Scientist: How does this antibody Fv sit on its target, an HTH domain-containing protein from Thermoplasmata?

Target: MKNYLELSDIFHEKSMEERMVDLASRFKVYRKKAKLTQLELADRSGVSYGSIKRFERTGRISLESLWQLASAVGCDDQLDRIFSAPPLTADDLRG

Starting design: VH: EVQLVESGAEVKKPGSSVKVSCKASGGTSSYSQFSWVRQAPGQGLEWMGRINLFLGLARYAQKFQGRVTITADESTSTAYMELSSLRSEDTAVYYCARPNVKRGGGGLYYWGQGTTVTVSS VL: QSALTQPASVSGSLGQSVTISCTGTSSDIGDRDAVSWYQQHPGKAPNLMIYDTKRASGVSNRFSGSKSGNTASLTISGLQAEDEADYYCSSPDGNNKLVFGGGTKLTVL

Folding the sequences together gives this model.
Amino acid sequence: MKNYLELSDIFHEKSMEERMVDLASRFKVYRKKAKLTQLELADRSGVSYGSIKRFERTGRISLESLWQLASAVGCDDQLDRIFSAPPLTADDLRG
Amino acid sequence: EVQLVESGAEVKKPGSSVKVSCKASGGTSSYSQFSWVRQAPGQGLEWMGRINLFLGLARYAQKFQGRVTITADESTSTAYMELSSLRSEDTAVYYCARPNVKRGGGGLYYWGQGTTVTVSS
Amino acid sequence: QSALTQPASVSGSLGQSVTISCTGTSSDIGDRDAVSWYQQHPGKAPNLMIYDTKRASGVSNRFSGSKSGNTASLTISGLQAEDEADYYCSSPDGNNKLVFGGGTKLTVL
């Protein structure tokens, strides 16, 4: 018998699809706070109306289009932070 | 009511450039984009590109990448399309066009009258 | 990459209905709700008729748009002489660049 529970046993781990839908849900909050319809966002961002609808429903979007959406609602600086902190290695933990 | 008025007809020699202007008047939309669409004699509509005024970004059809430059002057509500290295195949009517979200969604609701560009030796 | 295919011509008699098709290569139209239709009379700029299956402001209810699978359709009922024109579909491609179909000449008999 293990002396401890693995972290995955304690916490529900989201699938890739769930994480994509959650991202789209968080984006929808930004769009709504900006008081934009999906059509108005298409005009502002240059991302097609159909792509915005698909993104908000499924989370599926190209990286370039996601950048345009983030810029249109004023949060593209958040994308600049992805991968900005290098992962810890065994050497990083010895100190 | 928004109106789009384009610059006058042009006759150009092969190898030269043309710059067509499109002035918007009568509206207050701050989020509109300017698209450029051309039509050669007896041919269909061909999207060339657009500029997004809010983001300051231009996008071009692959066919025109490297030869077309689309810019705008917000102070005069005027968009510009410059096409370089002209060939006889560039003889066409050049339209500017813009959406109106309330009246036509993402479709191109407003159109200029068209600018005829003739490329001949 | 995407091309929109339209028939070159369609004809119909006064008072009848006609349908003009617009088919995407692959599933472009199937995932896209942003298909637009334009009417163009000779020597004139195009006029937006349909966007995302909805009529543009000021367009007669004789014009309707629909889609199924990767095909969008423009239907004109109660054909009138003034409906004789060229009709173009358009849709964004996967890179948010607009693509036009080749156009359909409608002849009213």

Colleague: The structures and binding effects here are all computed, not measured. Numbering runs sequentially along each chain. VH loops cover target L39 through G46 and reach a helix carrying E64, Q68 and A72. VL meets target V47 through K53, plus S65. This design is our first template.

Scientist: Does the VH S32->K variant show enhanced affinity over the template?

Colleague: No, predicted affinity is diminished. The serine, in CDR-H1, makes a backbone hydrogen bond to target D43. Lysine could complement that acid, but the variant has no reliable placement, perhaps because a long side chain lacks room.

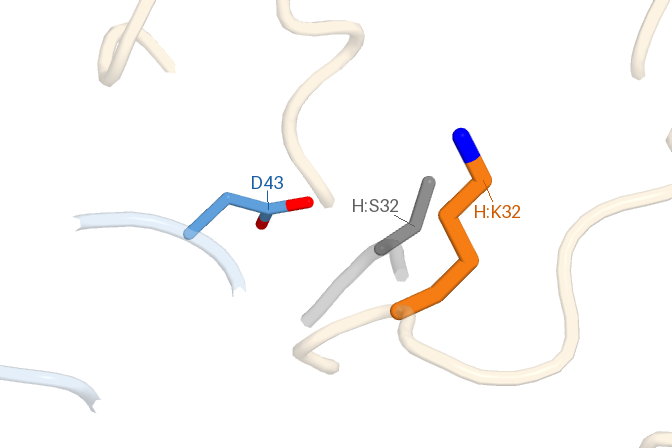
VH S32->K beside target D43, with the old side chain gray, the new one orange and the target blue. Only one of the repeated predictions is pictured each time, with dashes for its possible hydrogen bonds; a bond that most other predictions lack is treated as absent in the text.

Scientist: Does VH F54->H strengthen binding?

Colleague: No, modelled binding gets weaker. This CDR-H2 phenylalanine rests against target R44 and A72. With histidine, docking is uncertain; a smaller, more polar ring probably covers that patch less well.

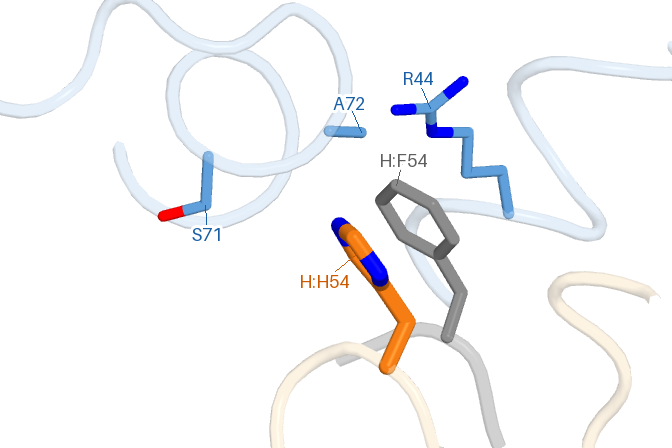
VH F54->H with target R44, S71 and A72.

Scientist: Any binding penalty from VH R50->H?

Colleague: Yes, a predicted penalty. The arginine reaches from CDR-H2 to hydrogen-bond with the backbone of target G46. Histidine may be too short for that, though the variant's contacts are unresolved.

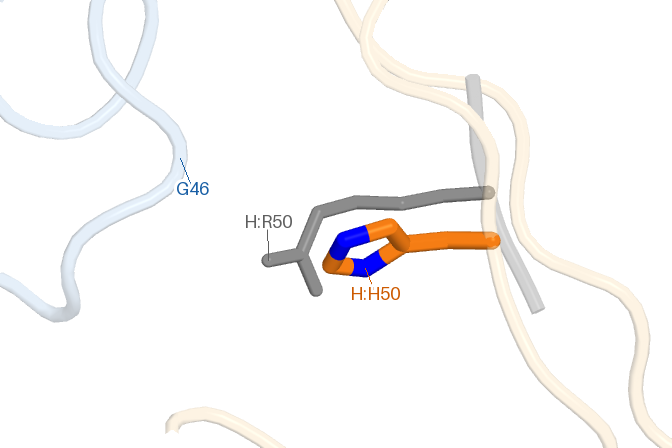
VH R50->H with target G46.

Scientist: Any binding benefit from VH R59->K together with VL P92->Y?

Colleague: Yes, a predicted benefit, and this becomes the template. In CDR-H2, lysine keeps arginine's salt bridge to target E64 but drops its hydrogen bond to Q68. In CDR-L3, tyrosine lies against target S48, as proline does. Elsewhere, VH S32 gains a hydrogen bond and packing with target D43, VH L55 reaches target Q68, and VH Y31 loses its packing against target R44. The interface seems to resettle, and neither substitution can take sole credit.

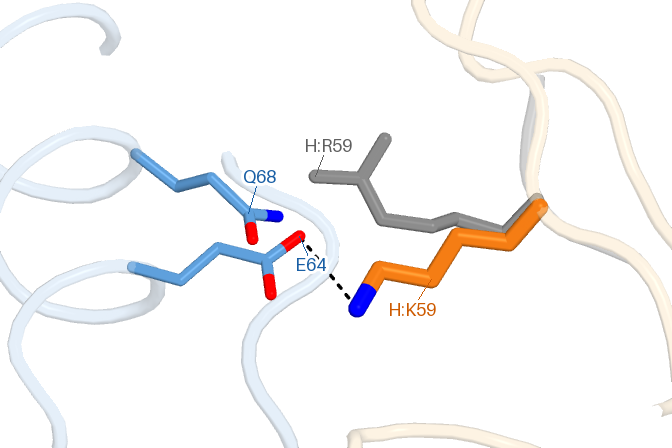
VH R59->K with target E64 and Q68.

Scientist: How would you categorise VH K59->E: affinity-enhancing, affinity-reducing or affinity-neutral?

Colleague: Affinity-reducing, by prediction. The salt bridge to target E64 disappears, and glutamate only grazes Q68. A positive charge apparently suits this acidic neighbour better.

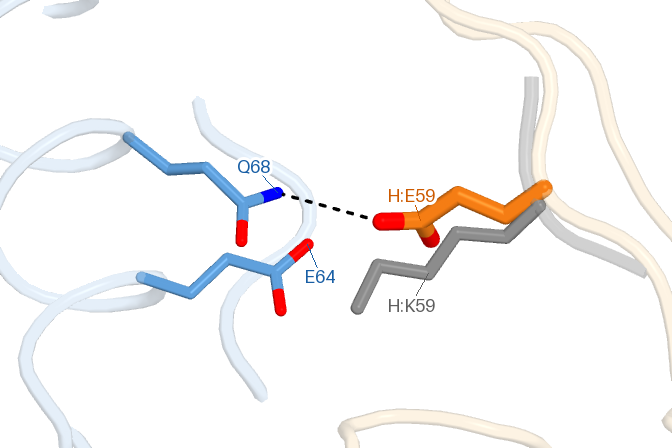
VH K59->E with target E64 and Q68.

Scientist: Does the variant with VH L57->T and VL N96->Y show enhanced affinity?

Colleague: No, computed affinity is greatly diminished, with no dependable docking. The CDR-H2 leucine contacts target Q68. The CDR-L3 asparagine sits against target V47 and hydrogen-bonds to S65 and the S48 backbone. Tyrosine may disrupt those bonds and threonine may offer less packing, but their effects can't be separated.

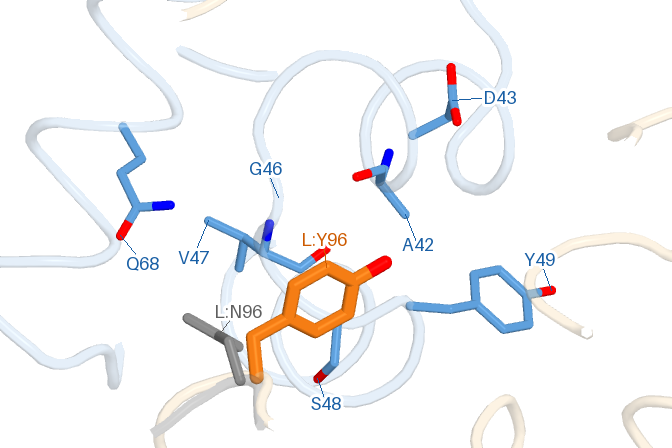
VL N96->Y, overlaid on the template's pose, near target V47, S48 and Q68.

Scientist: Do VH Q33->Y and VH L57->K together strengthen binding?

Colleague: No, binding is predicted to get much weaker. In this template, the CDR-H1 glutamine only brushes target A42 and D43, while the leucine leans on Q68. The variant finds no convincing position. Added bulk at the first site or charge at the second could be responsible.

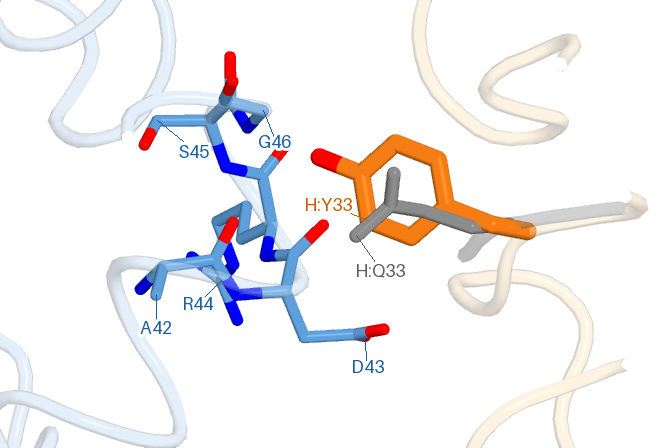
VH Q33->Y, overlaid on the template's pose, with target A42 through G46.

Scientist: Any penalty from VH V101->M?

Colleague: Yes, a large predicted penalty. This CDR-H3 valine nestles against L39, E40 and D43 on a target helix. Methionine leaves the complex poorly defined, suggesting that its longer chain doesn't fit there.

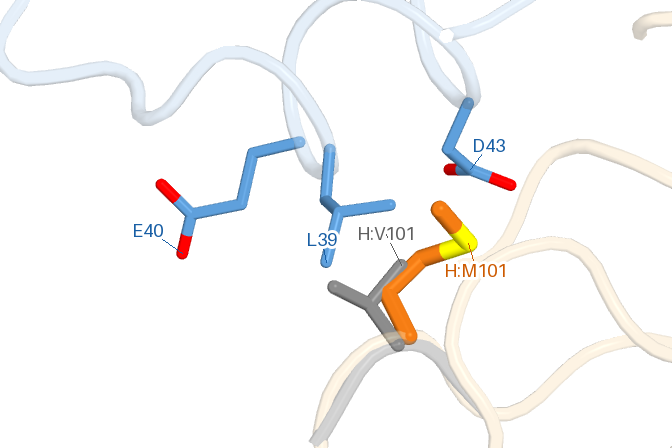
VH V101->M, overlaid on the template's pose, with target L39, E40 and D43.

Scientist: Any benefit from VL D33->Y?

Colleague: None. It's a major predicted liability. In the template, this CDR-L1 aspartate hydrogen-bonds to target S48 and the backbone of G50, lying close against that glycine. Tyrosine gives no trustworthy arrangement, plausibly because a ring prevents so close an approach.

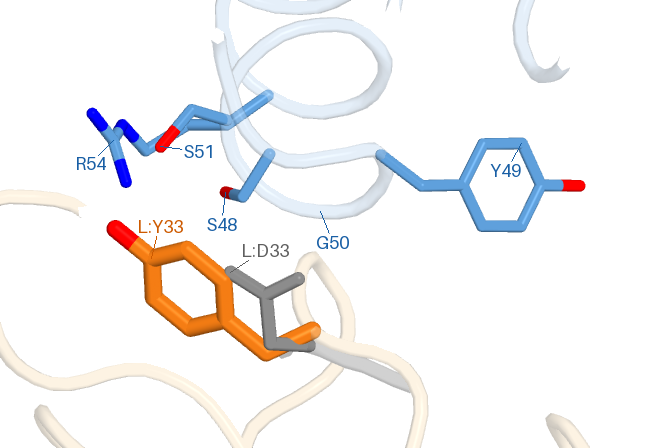
VL D33->Y, overlaid on the template's pose, near target S48, G50 and R54.

Scientist: Which category fits VH F54->N with VL N96->I?

Colleague: Strongly affinity-reducing, as modelled, and the new contacts are uncertain. One substitution removes the ring lying on target R44 and A72; the other removes a polar side chain where the template hydrogen-bonds to target S48 and S65. Either loss could matter.

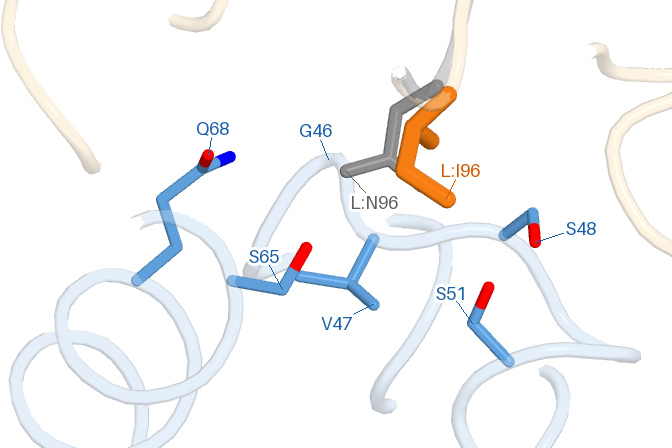
VL N96->I, overlaid on the template's pose, near target V47, S48 and S65.

Scientist: Does the VL Y92->S variant show enhanced affinity?

Colleague: No, expected affinity is diminished. Tyrosine presses against target S48, whereas serine scarcely reaches it. New packing between VL A34 and target Y49 doesn't compensate, so the larger side chain probably fills useful space.

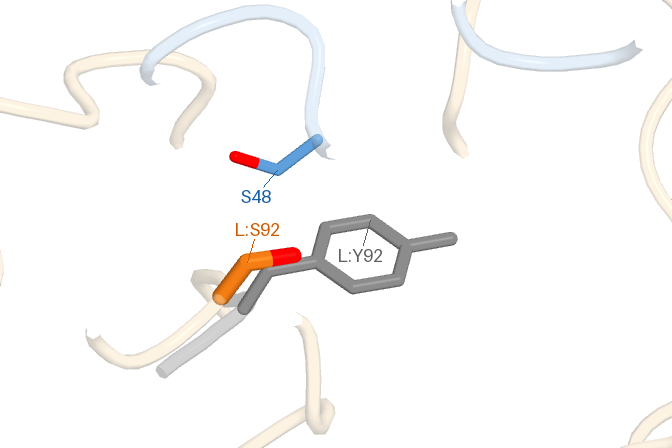
VL Y92->S with target S48.

Scientist: Does VH N52->D strengthen binding?

Colleague: No, predicted binding gets far weaker, without a settled orientation. This CDR-H2 asparagine hydrogen-bonds to the backbone of target R44. Aspartate is similar in size, but its charged side chain cannot donate a hydrogen bond, a likely problem beside backbone carbonyls and acidic target D43.

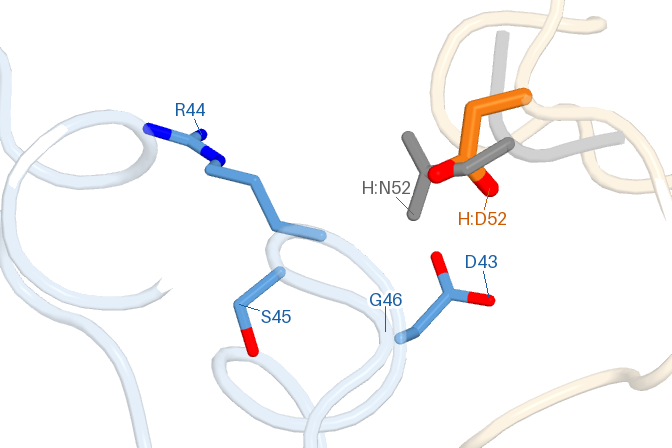
VH N52->D, overlaid on the template's pose, with target D43 through G46.

Scientist: Any penalty from VH S32->K plus VH V101->I?

Colleague: Yes, a heavy computed penalty, with no reliable new contacts to inspect. The serine hydrogen-bonds to target D43, and the valine fits against L39, E40 and D43. Both replacements are larger, so crowding is plausible. The lysine is unfavorable alone in the starting design, but isoleucine's share is unknown.

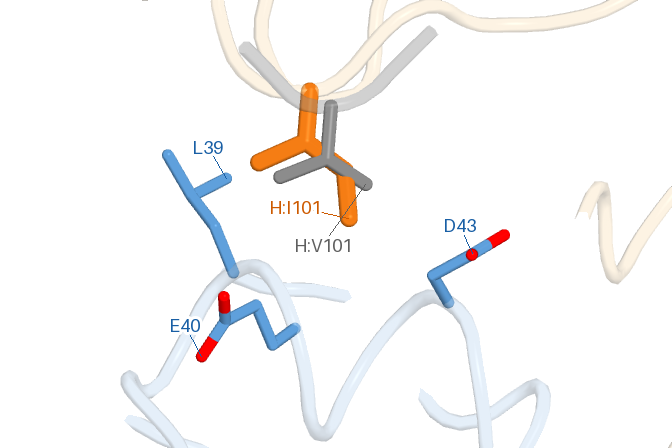
VH V101->I with target L39, E40 and D43.

Scientist: Any benefit from combining VH N52->D and VL D33->Y?

Colleague: None. The pair is a severe predicted liability, as each is alone. The template's hydrogen bonds to target R44, S48 and G50 give way to an uncertain complex, and neither substitution rescues the other.

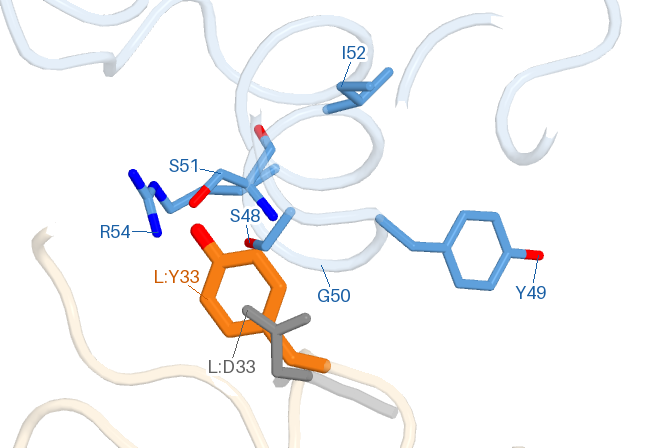
VL D33->Y in the paired variant, overlaid on the template's pose, near target S48, G50 and R54.

Scientist: How would you categorise VH Y31->S?

Colleague: Affinity-enhancing in the predictions, so it joins the template. Before the substitution, this CDR-H1 tyrosine merely skims target D43; serine hydrogen-bonds to it. The shorter side chain seems to place its hydroxyl better. A close approach between two positive charges, VL K67 and target K53, also disappears, which may contribute.

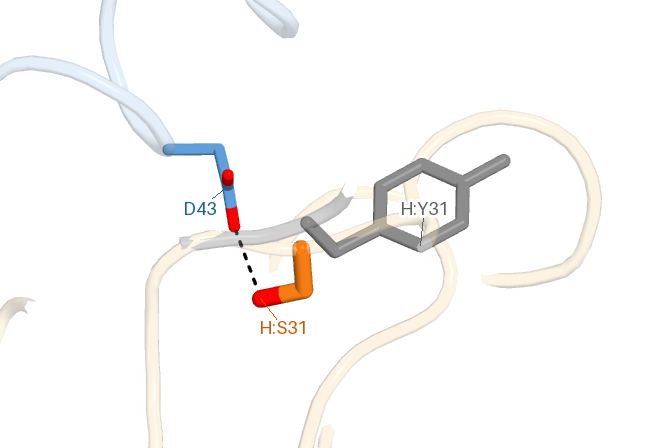
VH Y31->S with target D43.

Scientist: Does the VL R32->Y variant show enhanced affinity over that template?

Colleague: Yes, predicted affinity is enhanced, and the substitution is kept. The CDR-L1 arginine holds a positive charge near target R54. Tyrosine instead lies against target G50, K53, R54 and R57, with a backbone hydrogen bond to K53. It probably relieves repulsion while giving those long basic side chains a ring to rest on. VH N52 also gains a hydrogen bond to the backbone of target D43.

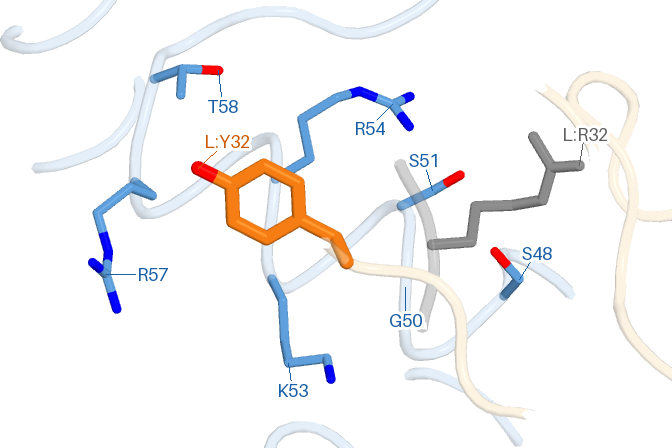
VL R32->Y near target G50, K53, R54 and R57.

Scientist: Which design ranks best overall?

Colleague: The one carrying VH Y31->S, VH R59->K, VL R32->Y and VL P92->Y. Its predicted binding is far better than the starting design's, and its interface is confidently modelled.

Final design: VH: EVQLVESGAEVKKPGSSVKVSCKASGGTSSSSQFSWVRQAPGQGLEWMGRINLFLGLAKYAQKFQGRVTITADESTSTAYMELSSLRSEDTAVYYCARPNVKRGGGGLYYWGQGTTVTVSS VL: QSALTQPASVSGSLGQSVTISCTGTSSDIGDYDAVSWYQQHPGKAPNLMIYDTKRASGVSNRFSGSKSGNTASLTISGLQAEDEADYYCSSYDGNNKLVFGGGTKLTVL

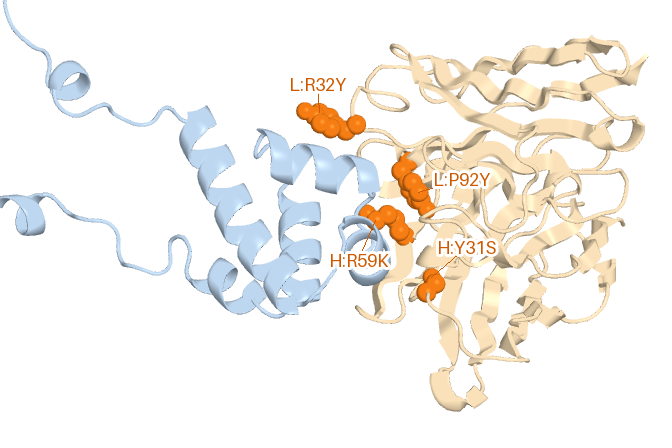
The whole final complex, with the target pale blue, the binder pale orange and side chains that differ from the start as orange spheres.

Scientist: So what does this target want from a binder?

Colleague: Around target D43, the predictions favor compact side chains: hydrogen-bonding serines at VH 31 and 32, and valine at VH 101. They favor donors at VH R50 and N52 for the target backbone, a nonpolar ring at VH F54, and a positive charge at VH 59 facing target E64. VH L55 and L57 supply packing around target Q68.

On VL, they favor tyrosine at 32 against the target's basic helix and at 92 against target S48, while retaining small, polar VL D33 and N96. VL D52 provides a salt bridge to target K53.

They argue against lengthening VH 32 or 101, shortening VH 50, putting acids at VH 52 or 59, placing a ring at VL 33, or facing target R54 with a positive charge. Caution about replacing VH Q33, VH L57 and VL N96 rests only on paired substitutions.